The starting design is an antibody Fv, modelled with both its heavy chain (HC) and light chain (LC) against an SMI1/KNR4 family protein from an unclassified Verrucomicrobium.

The target, possibly a single domain of that protein: MKVVASLFPPGANQDVIRAVRAVLPAAVPDDYFEFLARSDGGEVGFDEDDPAWFDCLQLYSSSEMLSLRSVFEELWPTFVVIGSDGGTQHLAYDMTAGEPWPLVMHLPGSGSTRVAATMTELAERYFRPVGEVIA

The starting binder: VH: EVKLVESEGGLVQPGSSMKFSCTASGFDFQFYWMAWVRQVPGKGLEWVANINRSNSKKDYLDSLKSRFIISRDNAKNILYLQMSSLKSEDTATYYCAREDPPTGLHYWGQGTTLTVSS VL: DIVMTQSQKFMSTSVGDRVSVTCKASQNIEKLVAWYQQKPGQSPKALIYSASYRHSGVPDRFTGSGSGTDFTLTINNVQSEDLAYFCQQYYTPKLTFGGGTKLEIK

Structure prediction before any mutation:
Amino acid sequence: MKVVASLFPPGANQDVIRAVRAVLPAAVPDDYFEFLARSDGGEVGFDEDDPAWFDCLQLYSSSEMLSLRSVFEELWPTFVVIGSDGGTQHLAYDMTAGEPWPLVMHLPGSGSTRVAATMTELAERYFRPVGEVIA
Amino acid sequence: EVKLVESEGGLVQPGSSMKFSCTASGFDFQFYWMAWVRQVPGKGLEWVANINRSNSKKDYLDSLKSRFIISRDNAKNILYLQMSSLKSEDTATYYCAREDPPTGLHYWGQGTTLTVSS
Amino acid sequence: DIVMTQSQKFMSTSVGDRVSVTCKASQNIEKLVAWYQQKPGQSPKALIYSASYRHSGVPDRFTGSGSGTDFTLTINNVQSEDLAYFCQQYYTPKLTFGGGTKLEIK
């Protein structure tokens, strides 16, 4: 699986990151916010589906998180949604799995598939420059 | 500004084939699922098909899946609908739409009309 | 497939009225419902997502409610256009629509 598209915006400033922290559960790991400081969200596309059922990964920006957090909290109160596959799957921390919460891809009505233990692992595996091959 | 512009419609005979295109601009097309929706004159909206980024996942209205093919060209920012064995009941305005997680079909094209008449 | 039913095809009303458009899903779809407005000769316009959230720029006279199988779009201060309203589920990738409800303004 090869990265064929990517967009990594400039990092969010610390005032904005503090605002995002304030609307999220305290147990959201620090490395998520460290990622936002380096890249205010991001998008990657692949030349084929991952075996875990996605060919695109979108991480919401800080401004999207501020505007959408209450929507996701109402929809899926056991998840902290931070992104999507561009379609019907939602990238989220699974609050039911015990801390530290793993990252899953959640498909409403079907269930969840674990994709990473941490934001750091997720970013190192998937959020990579165009042309890189992902094992 | 997000724009979706469908190709020109037409009048065709039953049994014919037709291909619509939808040219996208104002957003990074390759990161979004795309859909086709149609509307028979005087009737409601009917979802036709959608497609993921890589063309690996395509969903169709069951009655159409043997005759209609959705596809996309991410290098050209174009969504396609290939329609074959056309019937009079396929007469409709066809809309291109972008799926927006988590909000459904936020952006729509202007629509293009297919008329299938003998 | 999930069937979306709008039992009222037409509703007569007057400018300034409050009307409620209903939509029923054939199974529990949580809150994954969108509402669209369509004016004659135009493309649909997105109004409401996730059952109750307005898209940016949509006036607050449009409100959505419901969960599970029963959903309502409430329109306050109806304005002087012959308009159609459609519900749509996006709980599954097969994005089915309700049959639509047309307002007839007296």

Numbering runs sequentially along each chain, not by an antibody scheme, and residues without HC or LC belong to the target. HC F31 lies against the target's strands, HC R53 and HC S54 meet D55, and HC W33 covers the loop at G86 and G87. The LC rests on the helical stretch around V71, E74 and L75.

Every structure and outcome here comes from computation, not measurement. Each trial is compared with the baseline, the best design so far.

## Trial 1: two aromatics

True or false: HC F31->T/LC Y53->G would boost affinity? False; predicted affinity goes down.

In CDR-H1, HC F31 packs against target A5, E43, V44 and C56. Threonine keeps the backbone hydrogen bond to Q58 and adds one to E43, but loses that packing. In CDR-L2, glycine gives up the tyrosine's hold on V71 and E74. Either missing ring could be responsible.

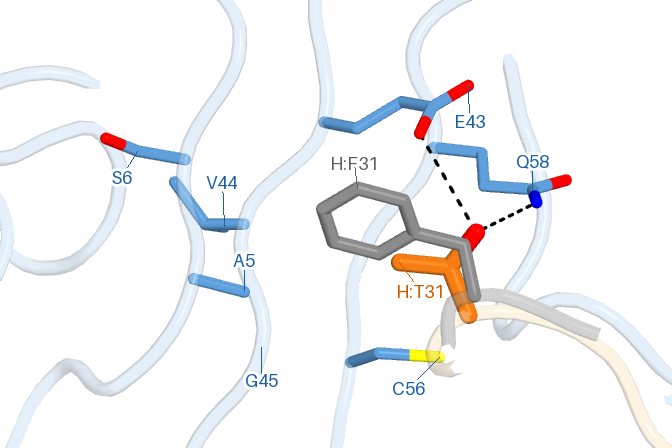
HC F31->T near A5, E43, V44 and C56, with the old side chain gray, the new one orange and the target blue. The close-ups each come from a single predicted structure, whose polar contacts are dashed; some don't hold up in repeat predictions, and the text doesn't count them.

## Trial 2: valine in CDR-L1

Where does LC E30->V stand in predicted binding? Behind the baseline.

The glutamate hydrogen-bonds to target W76, whereas valine only grazes L75. Losing that polar partner probably explains the drop, even though HC F31 gains packing on G45.

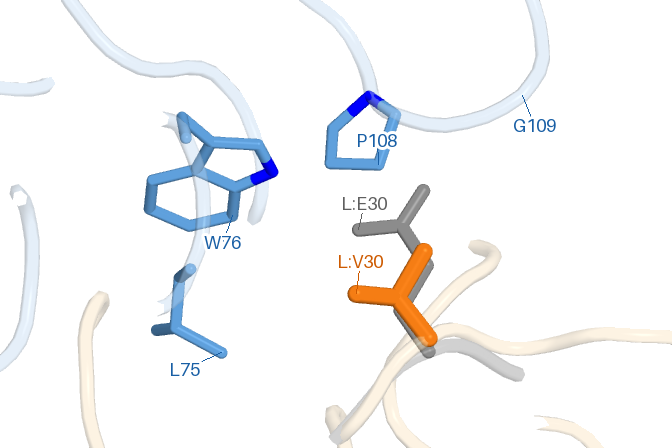
LC E30->V beside target L75 and W76.

## Trial 3: CDR-H2 and CDR-L3

Would you agree that HC S54->H/LC Y90->R binds better? No, it is predicted to be about equal, so the baseline stays.

Histidine trades the serine's hydrogen bonds to target D55 for packing on G45. LC R90 brushes T88, where tyrosine had no steady contact. The pose shifts: HC R53 gains a salt bridge to E43, while HC F31 leaves V44 and C56. Gains and losses may cancel.

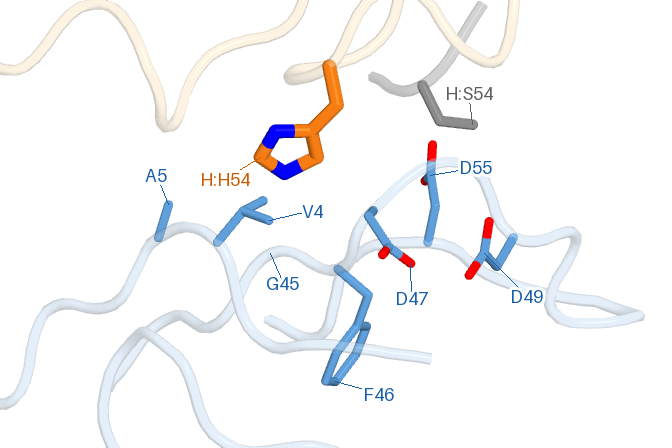
HC S54->H near target G45 and D55.

## Trial 4: the CDR-H1 tryptophan

How is predicted binding affected by HC W33->V? Hardly at all, and the baseline stands.

Tryptophan lies across target G86 and G87, while valine only just reaches G86. Glycines leave backbone exposed for a flat ring to cover, yet this ring appears dispensable here. The contacts don't explain why.

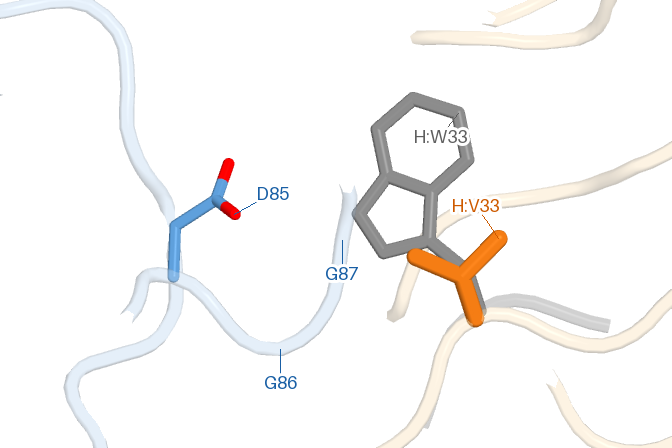
HC W33->V next to target D85, G86 and G87.

## Trial 5: a charge in CDR-H3

Should HC E99->N bind worse than the baseline? No, it is expected to bind better, and it becomes the new baseline.

The glutamate skims target G86, and asparagine lightly touches both G86 and G87. Elsewhere, LC P93 gains packing on T88, though HC R53 loses its backbone hydrogen bond to D55. A neutral amide plausibly suits this loop better than a negative charge, given the acidic D85 next door.

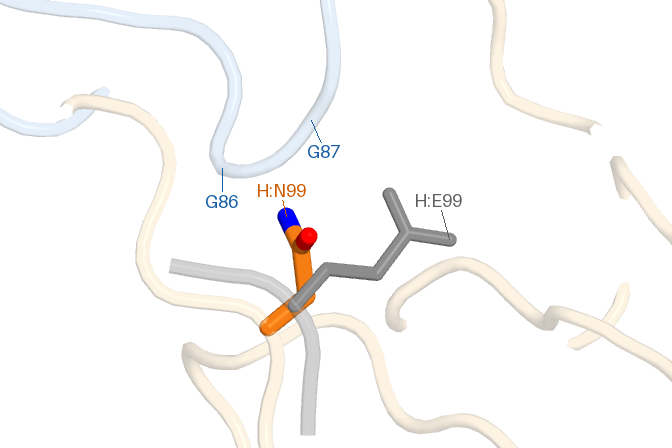
HC E99->N facing target G86 and G87.

## Trial 6: glycine in CDR-H2

Does HC S54->G damage the interface? No, predicted binding holds, and the baseline keeps its serine.

Glycine loses the side chain's hydrogen bond and packing with target D55 but retains the backbone hydrogen bond. The serine hydroxyl seems to add little.

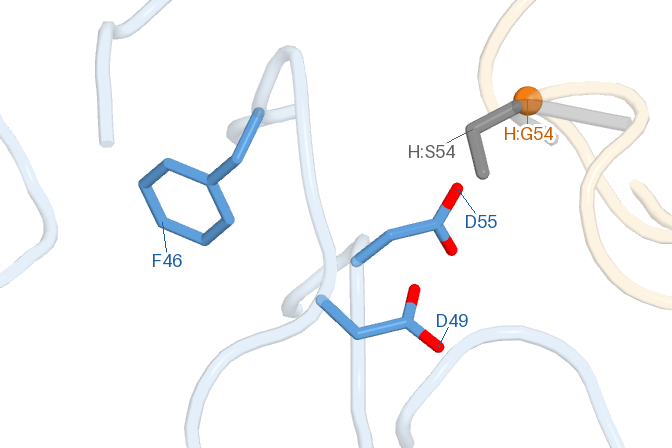
HC S54->G near target D49 and D55.

## Trial 7: polar residues for rings

Is it true that HC F31->N/LC Y91->D raises affinity? No, the modelled affinity falls.

HC F31 packs into the target's strands, and LC Y91 in CDR-L3 rests on P108 and G109, hydrogen-bonding to the G109 backbone. The variant adopts a different pose, with asparagine faintly touching P9, D40 and E64, and aspartate grazing T88. The rings may help locate the binder, but their effects can't be separated.

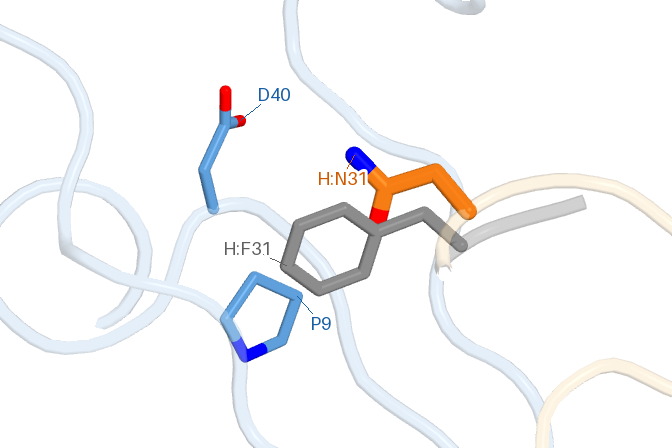
HC F31->N near target P9 and D40, with the old binder laid onto the new pose.

## Trial 8: two HC loops

How does HC S56->N/HC T103->L compare with the baseline? It comes out ahead in predicted binding, and both swaps carry forward.

In CDR-H2, serine's hydrogen bond to target D49 gives way to light asparagine contacts with E48 and D49. Position 103 in CDR-H3 has no steady target contact before or after. HC N99 gains a hydrogen bond to the G86 backbone, so a subtle loop adjustment is possible, but neither swap can take sole credit.

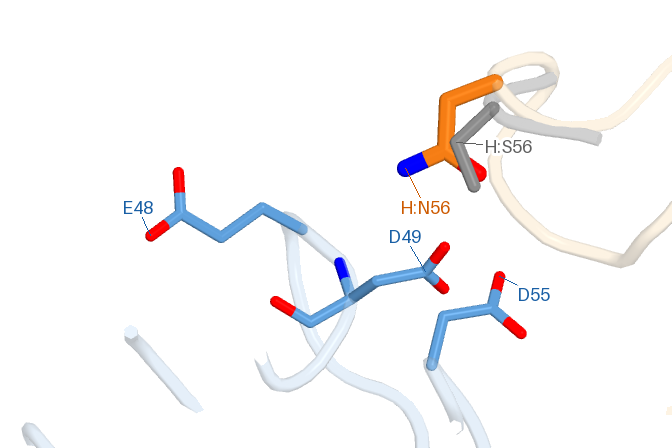
HC S56->N beside target E48 and D49.

## Trial 9: the CDR-L3 proline

Is it fair to call LC P93->H a better binder? No, it is predicted to bind far worse.

Proline packs against target T88, while histidine makes only glancing contact with G87 and T88. HC W33 and HC N99 also lose hydrogen bonds to the backbone of D85 and G86. Proline's rigidity may keep the binder seated against this whole loop.

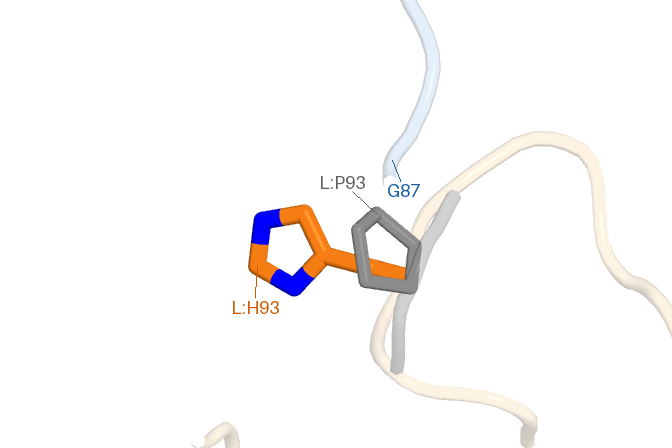
LC P93->H near target G87, with the old binder laid onto the new pose.

## Trial 10: the edge of CDR-H1

What does HC D28->S do to predicted binding? It weakens it sharply.

Aspartate scarcely reaches target L7, and serine has no steady contact, so direct interactions explain little. However, HC F31 loses its hydrogen bond to Q58, HC W33 its bond to D85, and HC R53 its packing on G45. The aspartate may support the shape of CDR-H1.

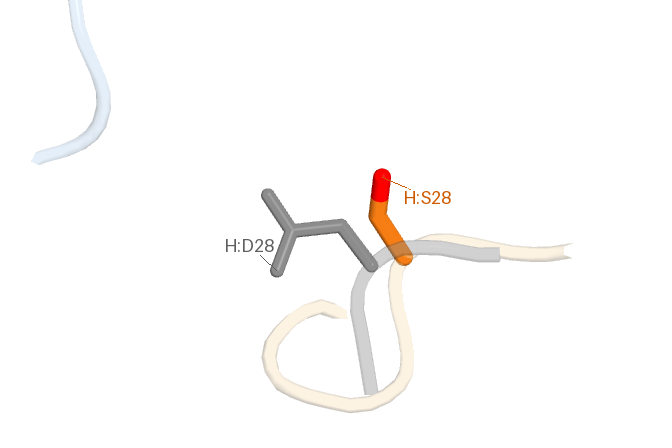
HC D28->S, with the old binder laid onto the new pose and no target residue close enough to draw.

## Trial 11: larger side chains

Should we expect HC S54->K/HC P101->F to bind worse? Yes, far worse than the baseline in the prediction.

Lysine replaces serine's hydrogen bonds to target D55 with bonds to the F46 and E48 backbone and a salt bridge to D49. In CDR-H3, phenylalanine packs on G87, T88 and H90, but loses proline's contacts with G86 and Y60. HC W33 and HC N99 lose their hydrogen bonds to D85 and G86. Added bulk may unseat the binder despite attractive new contacts, though either swap could be responsible.

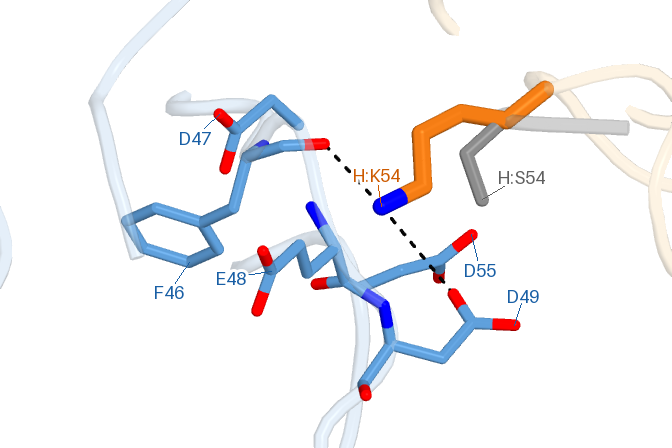
HC S54->K among target F46, E48, D49 and D55.

## Trial 12: CDR-H2 and the LC framework

Does HC N52->R/LC Y49->I harm the interface? Yes, predicted binding suffers badly.

HC N52 hydrogen-bonds to target D55, but the longer arginine bonds to the W53 backbone instead. Isoleucine loses the framework tyrosine's packing on V71. Both sides of the interface give something up, so the cause remains unresolved.

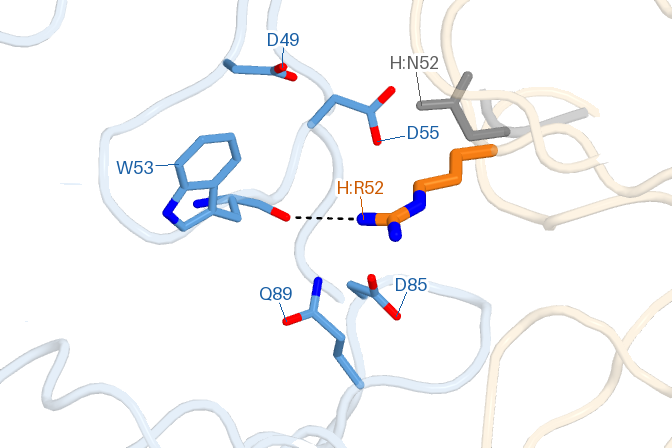
HC N52->R near target W53 and D55.

## Trial 13: arginine in CDR-H1

True or false: HC Y32->R would strengthen binding? True; predicted affinity rises, making this the new baseline.

Tyrosine merely brushes target Q58, while arginine hydrogen-bonds to it. Its long, flexible side chain probably brings a donor within reach, and its charge may suit nearby E43, although no salt bridge is seen. The gain comes despite HC N99 losing its bond to G86.

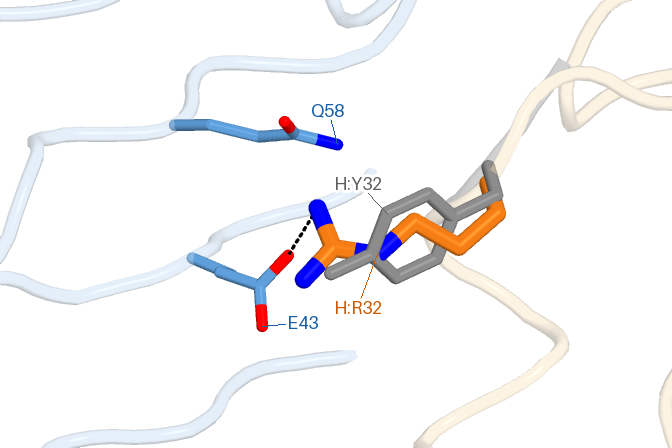
HC Y32->R beside target E43 and Q58.

## Trial 14: a CDR-H2 lysine

Where does HC K57->Y land in predicted binding? Below the baseline.

Lysine makes only slight contact with target P51, and tyrosine makes no steady contact. That difference explains little. Positive charge may be useful near a loop carrying E48, D49 and D50.

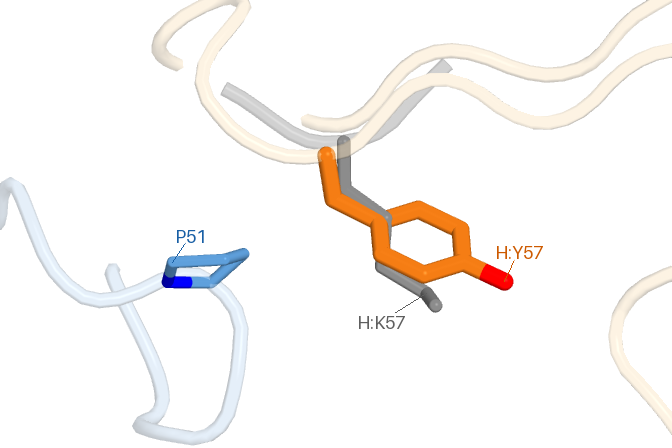
HC K57->Y near target P51.

## Trial 15: threonine in CDR-H3

Would you agree that HC P101->T improves binding? No, the prediction is about level, so proline stays.

Proline packs on target G86. Threonine packs on G87 and hydrogen-bonds to the backbone of both glycines, while LC L32 loses its packing on W76. A small polar residue fits here, but its new bonds bring no clear gain.

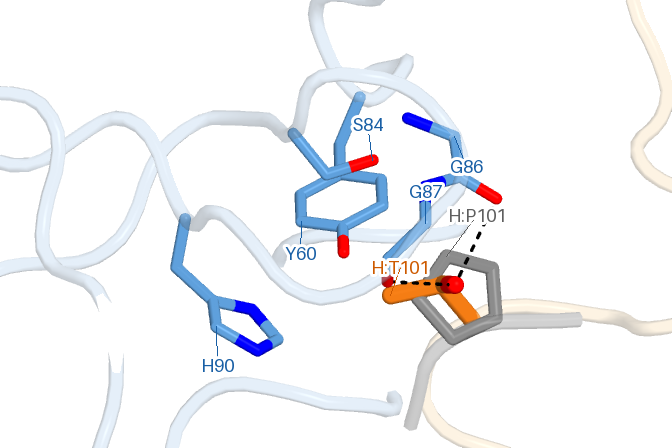
HC P101->T beside target G86 and G87.

## What the target wants

The best design comes from trial 13. It carries HC Y32->R/S56->N/E99->N/T103->L with an unchanged LC, and is predicted to bind far better than the start, with a confidently modelled interface.

Its sequence: VH: EVKLVESEGGLVQPGSSMKFSCTASGFDFQFRWMAWVRQVPGKGLEWVANINRSNNKKDYLDSLKSRFIISRDNAKNILYLQMSSLKSEDTATYYCARNDPPLGLHYWGQGTTLTVSS VL: DIVMTQSQKFMSTSVGDRVSVTCKASQNIEKLVAWYQQKPGQSPKALIYSASYRHSGVPDRFTGSGSGTDFTLTINNVQSEDLAYFCQQYYTPKLTFGGGTKLEIK

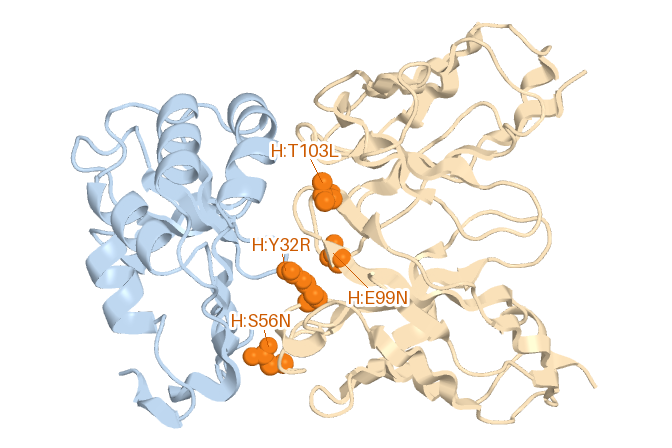
The final complex, with the target pale blue, the binder pale orange and side chains that differ from the start as orange spheres.

The predictions favor aromatic packing by HC F31 on the target's strands, LC Y49 and LC Y53 on its helix, and LC Y91 on P108 and G109. HC N52 adds a hydrogen bond to D55. All of these were changed only in paired swaps, so their individual worth is uncertain, as is that of HC N56 and HC L103.

Single swaps give clearer guidance. They favor arginine at HC 32 to reach Q58, neutral asparagine at HC 99 beside the glycine loop, glutamate at LC 30 for W76, and proline at LC 93 against T88. HC D28 and HC K57 are worth keeping despite their faint contacts.

HC 33 tolerates valine, HC 54 glycine and HC 101 threonine, without predicted gain. The predictions discourage stripping rings from the main packing sites, returning a negative charge to HC 99, and adding bulk at HC 54 and HC 101 together.